Substitutions in a nanobody against a PASTA domain-containing protein

The target sequence, from a PASTA domain-containing protein of Kutzneria sp.: MPDLVGKTVWDADNAVPFGTRLLLVDGTGAHRKVVWPGSWQVCKQDPAAGTPLTSATAVTLTVVKLEEKC

The starting nanobody, numbered sequentially along the chain: QVQLQESGGGLVQAGGSLRLSCAASGQISSINAMGWFRQAPGKEREFVALIWIISGRTYYADSVQGRFTISRDNAETTVYLQMNSLKPEDTAVYYCAAEVKPDPGSPDTTEYWGQGTQVTVSS

This is the structural model for those sequences.
């Protein structure tokens, strides 16, 4: 599992293996849709960096917009 | 610079289907994602569907989930919106949009928009 915290959602998507199930959660709790992947950044990830990934593993990213603070 | 050209709009009866196309030209290698938005008269522009260009992930508004399918041509940067089980409330101008990151080392992105194509669903 790569370290994705601090990346844009676009860069995080490119860093995970192809076909990885990716779940995005609005870190502010406002339940906003992540439309443009280059405009959001990763605050938290699950599983943690270094965790082995299987084909059944879903990666959950807690994200905010670039102008927002984690 | 990226230019977006929509096509495929028109008049269709409720329950019918339409397929919209959006062809991108220019600096298409810098496109992160492409998608569709719509705006009905007197309403705000709303998100419809999105595809992330490299990974192929797709996302949909709740109102169209299960009825609309976004897809992409492998050979060219053209995206399609297959609209099935159309309802009168789907009537709107449909806009193609793209997020572009011209410099890989920069956080800056730019949104490009097409001119729009009218979709009218009659009852």
């Amino acid at each position: 599992m790569p370290d994705l915290v601090g990346k844009t959602v676009w860069d995080a998507d490119n860093a995970v293996p192809f076909g990885t199930r990716l779940l995005l959660v609005d870190g502010t709790g406002a339940h906003r849709k992540v439309v443009w992947p280059g405009s959001w950044q990763v605050c938290k990830q699950d599983p943690a960096a270094g965790t082995p990934l299987t084909s059944a593993t879903a990666v959950t990213l807690t994200v905010v917009k670039l102008e927002e603070k984690c | 610079q990226v230019q977006l050209q929509e096509s495929g709009g028109g008049l269709v009866q409720a329950g019918g289907s339409l397929r919209l196309s959006c062809a991108a030209s220019g600096q298409i290698s810098s496109i992160n994602a492409m998608g569709w938005f719509r705006q009905a008269p007197g309403k705000e522009r709303e998100f419809v569907a999105l595809i992330w260009i490299i990974s192929g992930r797709t996302y949909y508004a709740d109102s169209v989930q299960g009825r609309f399918t976004i897809s992409r041509d492998n050979a060219e940067t053209t995206v399609y919106l297959q609209m099935n089980s159309l309802k009168p409330e789907d009537t709107a101008v449909y806009y193609c949009a793209a997020e572009v990151k011209p410099d890989p080392g920069s956080p800056d992105t730019t949104e490009y928009w097409g001119q729009g194509t009218q979709v009218t669903v009659s009852s």

All structures and outcomes here are computed, with the effect of each change inferred from a predicted complex rather than measured.

What happens when the nanobody changes A to Y at position 33 in CDR1, R to L at 57 in CDR2 and P to V at 107 in CDR3? The candidate ranks lower and is dropped. In the parent sequence, A33 rests against target W36 and P37, while R57 forms a salt bridge with target D13 and a hydrogen bond to the target's T20 backbone. Tyrosine may be too bulky, and leucine's side chain can make neither polar link, but the new complex is too uncertain to confirm this.

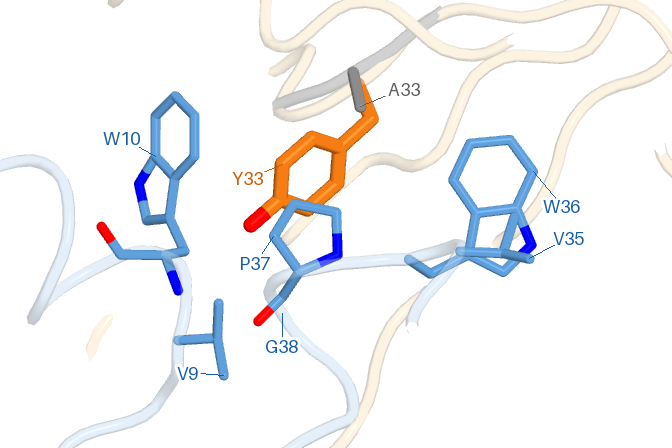
A to Y at position 33, overlaid on the parent's pose near target W36 and P37, with the old side chain gray, the new one orange and target residues blue. The close-ups each come from a single predicted structure, whose polar contacts are dashed; the text counts only contacts that most of the models share.

How does the design fare with N to I at position 32, I to S at 53 and E to H at 111, one in each CDR? It ranks higher and becomes the parent sequence. Binder I32 keeps asparagine's contact with target W10, and a nonpolar side chain may suit that ring better. Position 53 only grazes the same ring, before and after. Binder H111 still lies against target W36 but lacks glutamate's hydrogen bond, so that bond appears dispensable. No single substitution can take the credit.

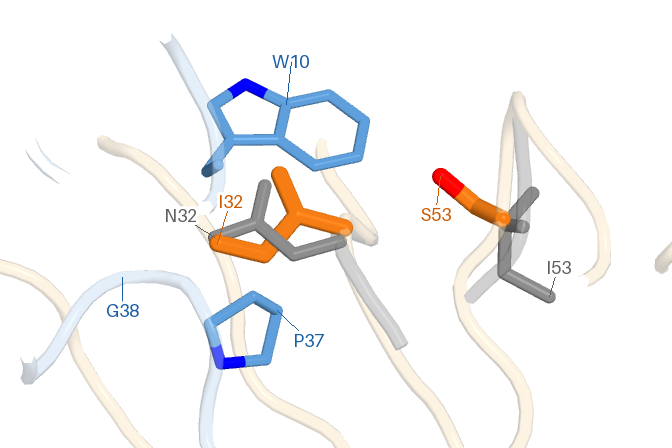
N to I at position 32 and I to S at 53, with target W10, P37 and G38.

What follows from S to R at position 53 and A to V at 97 in CDR3? Predicted affinity is about the same, and the parent sequence stays. Binder R53 makes fuller contact with target W10, V97 meets target W36 as alanine does, and W52 gains a hydrogen bond to the target's V35 backbone. Added contacts need not improve a design.

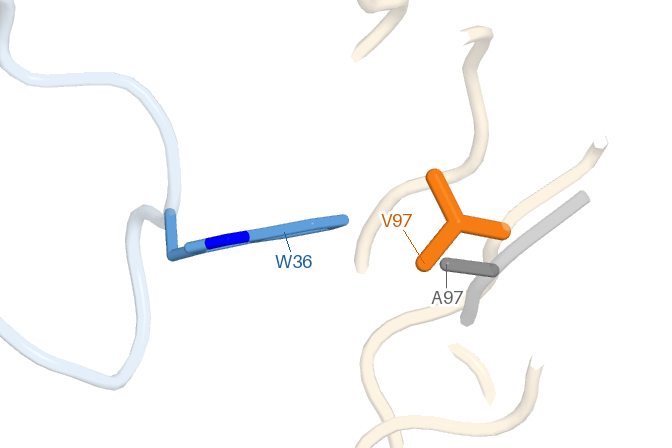
A to V at position 97, beside target W36.

What about A to F at position 33, with L to I at 50 and W to Y at 52 in CDR2? This candidate ranks far lower and is discarded. It has no reliable modelled placement. In the parent sequence, these residues together cover target V35, W36 and P37, with W52 also reaching target V9, D13 and L24. Reshaping all three may spoil a close, largely nonpolar fit.

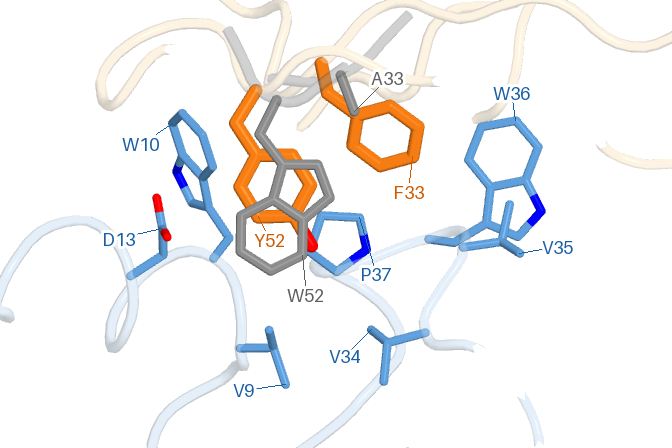
W to Y at position 52 and A to F at 33, with target V9, D13, W36 and P37.

How does CDR2 respond to S to I at position 53, S to Y at 55 and R to K at 57? Predicted affinity is much lower, so the parent sequence is kept. There, binder S55 and R57 both bond to target D13. The candidate's contacts are uncertain, but tyrosine may not fit serine's place, and lysine keeps arginine's charge without its broad, hydrogen-bonding tip.

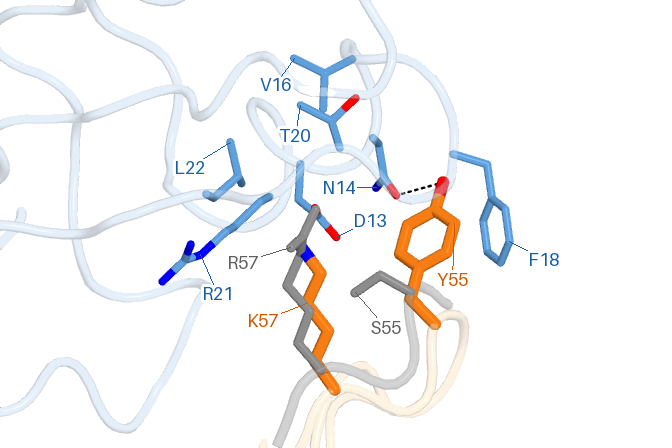
R to K at position 57 and S to Y at 55, with target D13, T20 and L22.

Where do A to V at position 33 and E to R at 99 in CDR3 leave the design? It ranks far lower, and neither is retained. Binder E99 normally touches target W36 and hydrogen-bonds to target S39 and the G38 backbone. Arginine reverses the charge and cannot accept hydrogen bonds as glutamate does, while valine adds bulk beside target W36. Without a dependable model, either could be responsible.

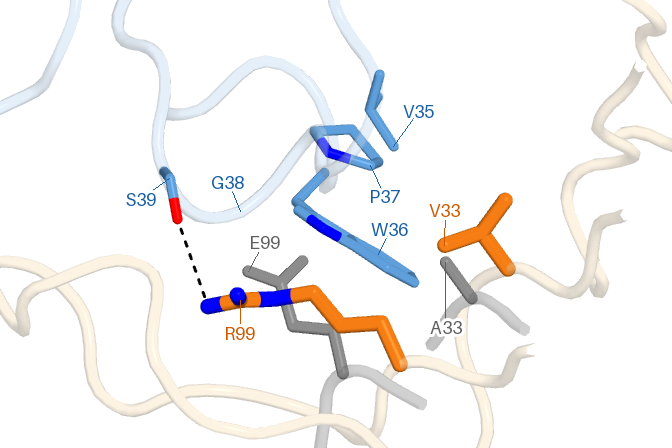
E to R at position 99 and A to V at 33, with target W36, G38 and S39.

What comes of pairing W to Y at position 52 with T to V at 109 in CDR3? The candidate is predicted to bind more tightly and becomes the parent sequence. Binder Y52 still touches target V9, D13 and P37, while binder Y59 takes over the contact with target L24. V109 sits against target G38 as threonine does, and binder K101 loses a salt bridge to target D11. Since tyrosine is acceptable at 52, its earlier setback probably involves the accompanying changes at 33 or 50.

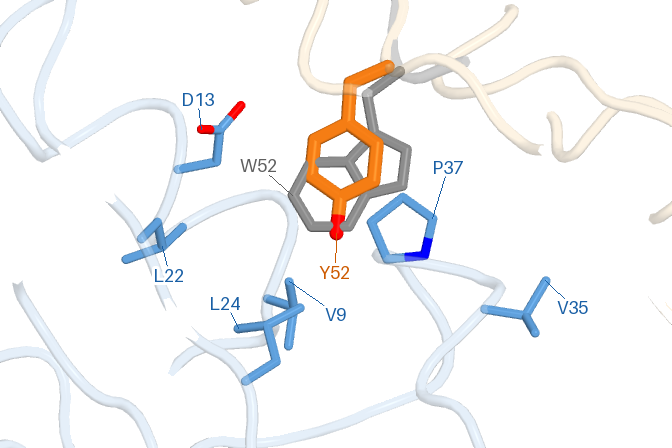
W to Y at position 52, with target V9, D13, L24 and P37.

What do P to R at position 107 and T to E at 110 do in CDR3? Predicted affinity is higher, and both are carried forward. Proline only brushes target G38 and L66, whereas the longer arginine lies against L66 and hydrogen-bonds to the target's G6 backbone. Position 110 makes no lasting contact in either form. The extra reach may help, though the pair could also act through loop shape.

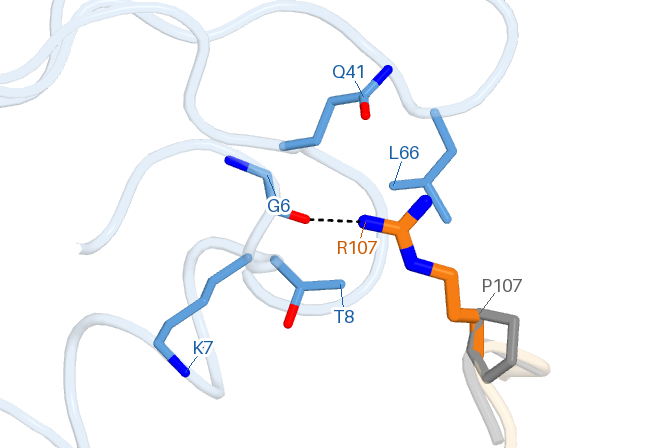
P to R at position 107, with target G6 and L66.

And if CDR3 changes V to A at position 100, K to L at 101 and D to R at 103? The candidate is predicted to bind more weakly and is set aside. Position 101 skims target W10 either way, and the other two have no stable contact before or after. The contacts do not explain this result.

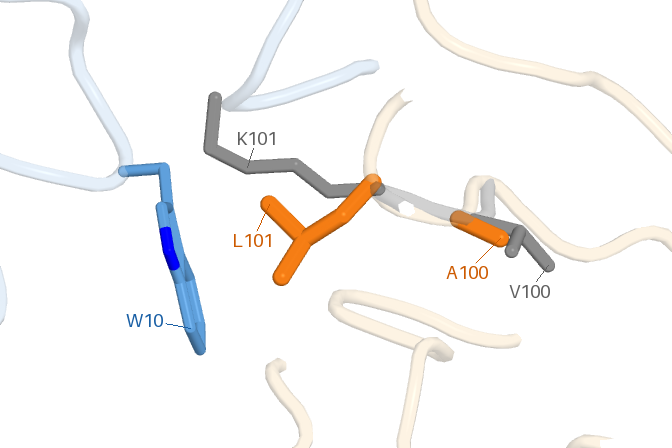
K to L at position 101 and V to A at 100, with target W10.

How do I to T at position 32, I to L at 54 and R to G at 107 compare? The ranking is essentially unchanged, so the parent sequence remains. Binder T32 and L54 keep touching target W10, and L54 adds target N14. Glycine loses the bond to target G6, and framework contacts shift toward target V34 and away from K33 and V35. Either the R107 bond matters little or other changes offset its loss.

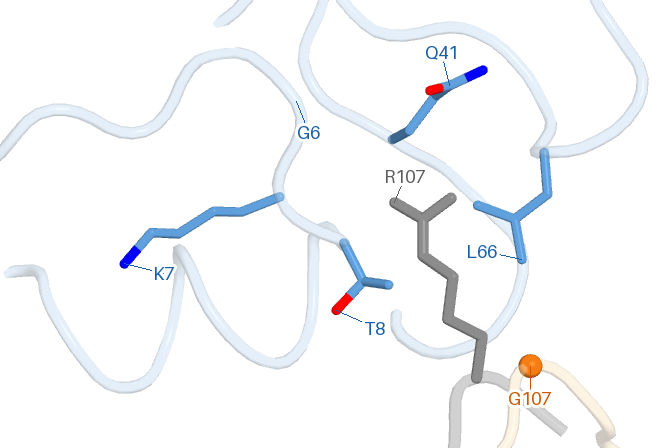
R to G at position 107, with target G6 and L66.

What is the effect of I to T at position 32, A to R at 33 and S to K at 53? Predicted affinity is far lower, and the candidate is dropped. No trustworthy complex emerges, but threonine at 32 and a positive charge at 53 have each appeared without a net loss. Suspicion therefore falls on arginine crowding alanine's place against target W36 and P37.

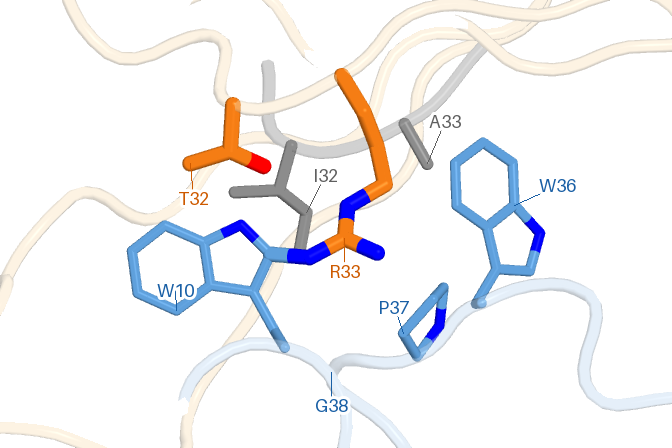
A to R at position 33 and I to T at 32, with target W10, W36 and P37.

What if the substitutions are I to L at position 32, Y to D at 52 and S to L at 53? The candidate ranks far below the parent sequence, which stays. Its placement is unresolved. Aspartate removes the ring covering target V9 and P37 and would put a negative charge near target D13. That is a plausible cause, although the two leucines near target W10 may contribute.

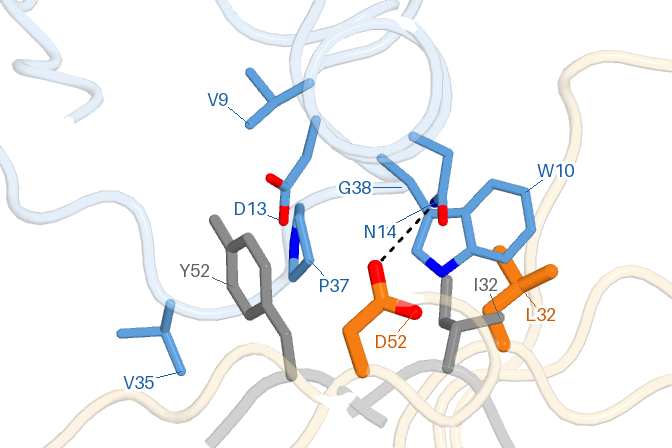
Y to D at position 52 and I to L at 32, with target V9, W10, D13 and P37.

How does the nanobody take I to L at position 32, R to W at 57 and V to Y at 109? It is predicted to bind much more weakly, and none is kept. Tryptophan cannot reproduce R57's salt bridge with target D13, and tyrosine adds bulk where valine meets target G38. With the candidate's position on the target uncertain, these remain inferences.

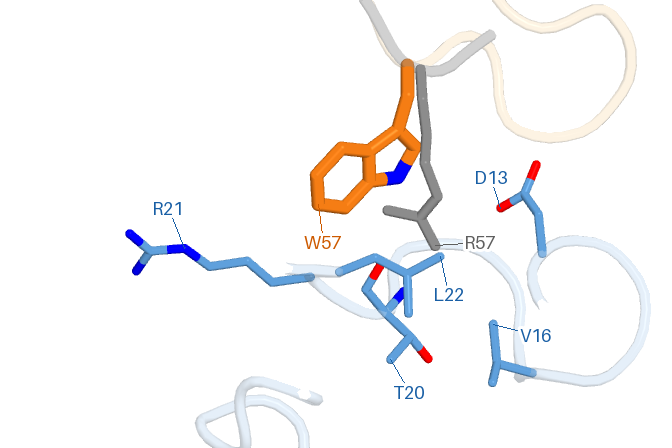
R to W at position 57, with target D13, T20 and L22.

What results from V to Y at position 109 together with H to K at 111? This pair ranks far lower and is not adopted. Both positions keep their contacts, Y109 adds a hydrogen bond to target T8, K111 adds one to target S39, and binder K101 regains its salt bridge with target D11. However, binder A33 loses touch with target W36. The longer side chains may gain polar links at the cost of that close fit.

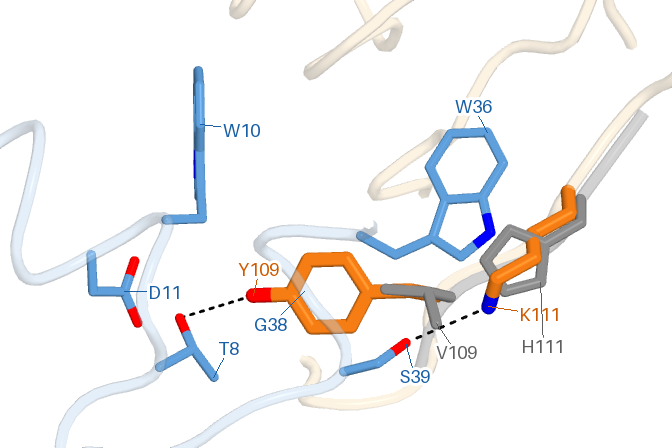
V to Y at position 109 and H to K at 111, with target T8, W36, G38 and S39.

What about I to G at position 54, V to A at 100 and P to V at 102? The candidate ranks higher and becomes the parent sequence. Glycine gives up isoleucine's contact with target W10, and the two CDR3 positions make no sustained contact before or after. Elsewhere, binder Y59 gains a hydrogen bond to the target's L22 backbone, and binder D62 loses its salt bridge with target K33. The loops may settle differently, but the contacts give no clear explanation.

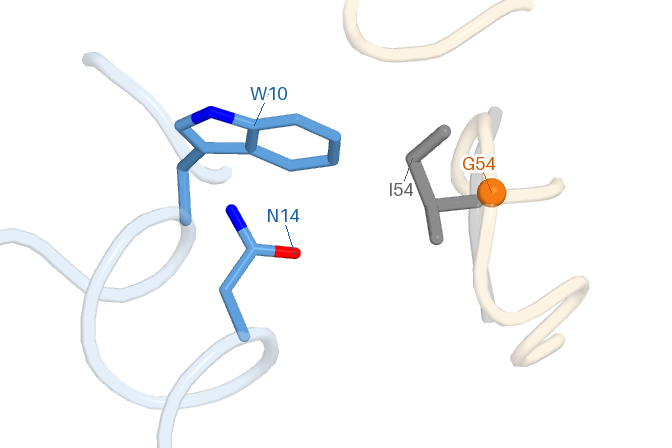
I to G at position 54, with target W10 and N14.

How do A to M at position 98 and E to Y at 99 affect the design? Predicted affinity is much lower, so both are discarded. The complex cannot be modelled reliably. Methionine enlarges a residue that hardly meets target W36, while tyrosine removes the carboxylate that bonds to target G38 and S39. As with arginine at 99, losing those bonds is a likely contributor.

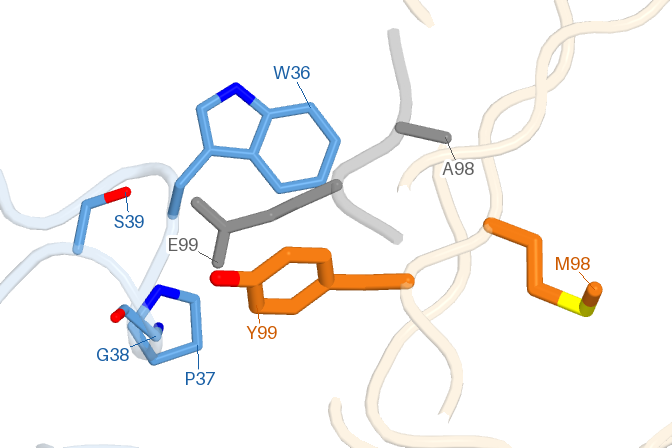
E to Y at position 99 and A to M at 98, with target W36, G38 and S39.

What happens with S to K at position 55 and Y to F at 59 in CDR2? The candidate ranks about level, and the parent sequence stands. In place of serine's bond to target D13, lysine bonds to the backbone of target D13, N14 and V16 and rests against N14 and F18. Phenylalanine keeps the contact with target L24 but lacks the hydroxyl that bonds to target L22. Gains and losses may cancel.

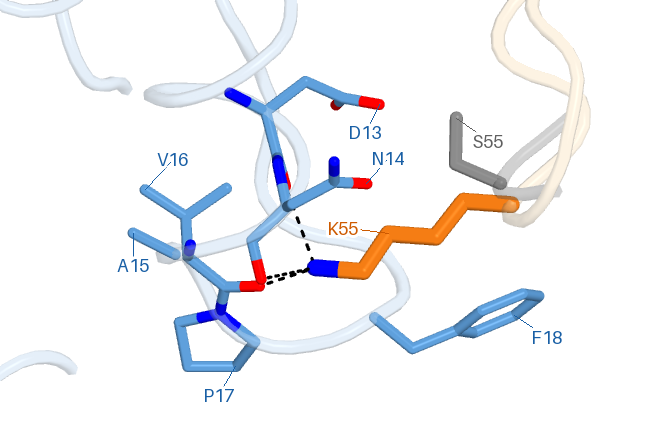
S to K at position 55, with target D13, N14, V16 and F18.

The best design ranks far higher than the start and carries the new residues I32, Y52, S53, G54, A100, V102, R107, V109, E110 and H111: QVQLQESGGGLVQAGGSLRLSCAASGQISSIIAMGWFRQAPGKEREFVALIYSGSGRTYYADSVQGRFTISRDNAETTVYLQMNSLKPEDTAVYYCAAEAKVDPGSRDVEHYWGQGTQVTVSS

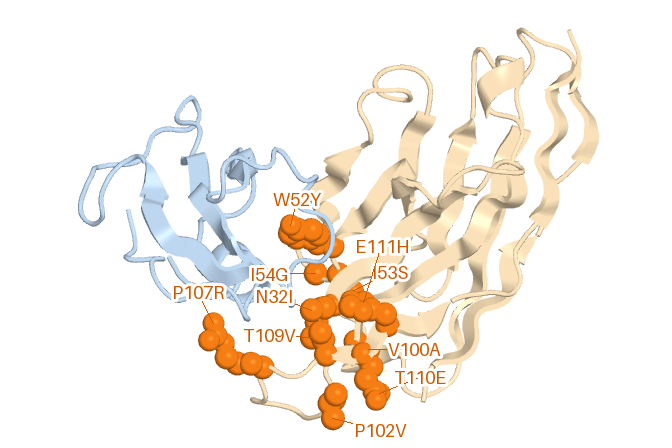
The final complex, with the target pale blue, the binder pale orange and side chains that differ from the start as orange spheres.

The predictions favor a snug, largely nonpolar surface around target V35, W36 and P37, supplied by binder A33, L50, A97 and H111 with framework F37 and F47. They favor an aromatic ring at binder position 52, a hydrogen-bond donor at 55 and arginine at 57 around target D13, and glutamate at 99 facing target G38 and S39. Binder I32 against target W10 and a compact V109 against target G38 round out the fit, while positions 53, 54 and 107 accept varied side chains.

The changes to avoid appear to be enlarging binder A33, replacing R57 or E99, and placing an acid at 52 or a large ring at 109. Because every candidate combines substitutions, these preferences are inferred from patterns rather than isolated effects.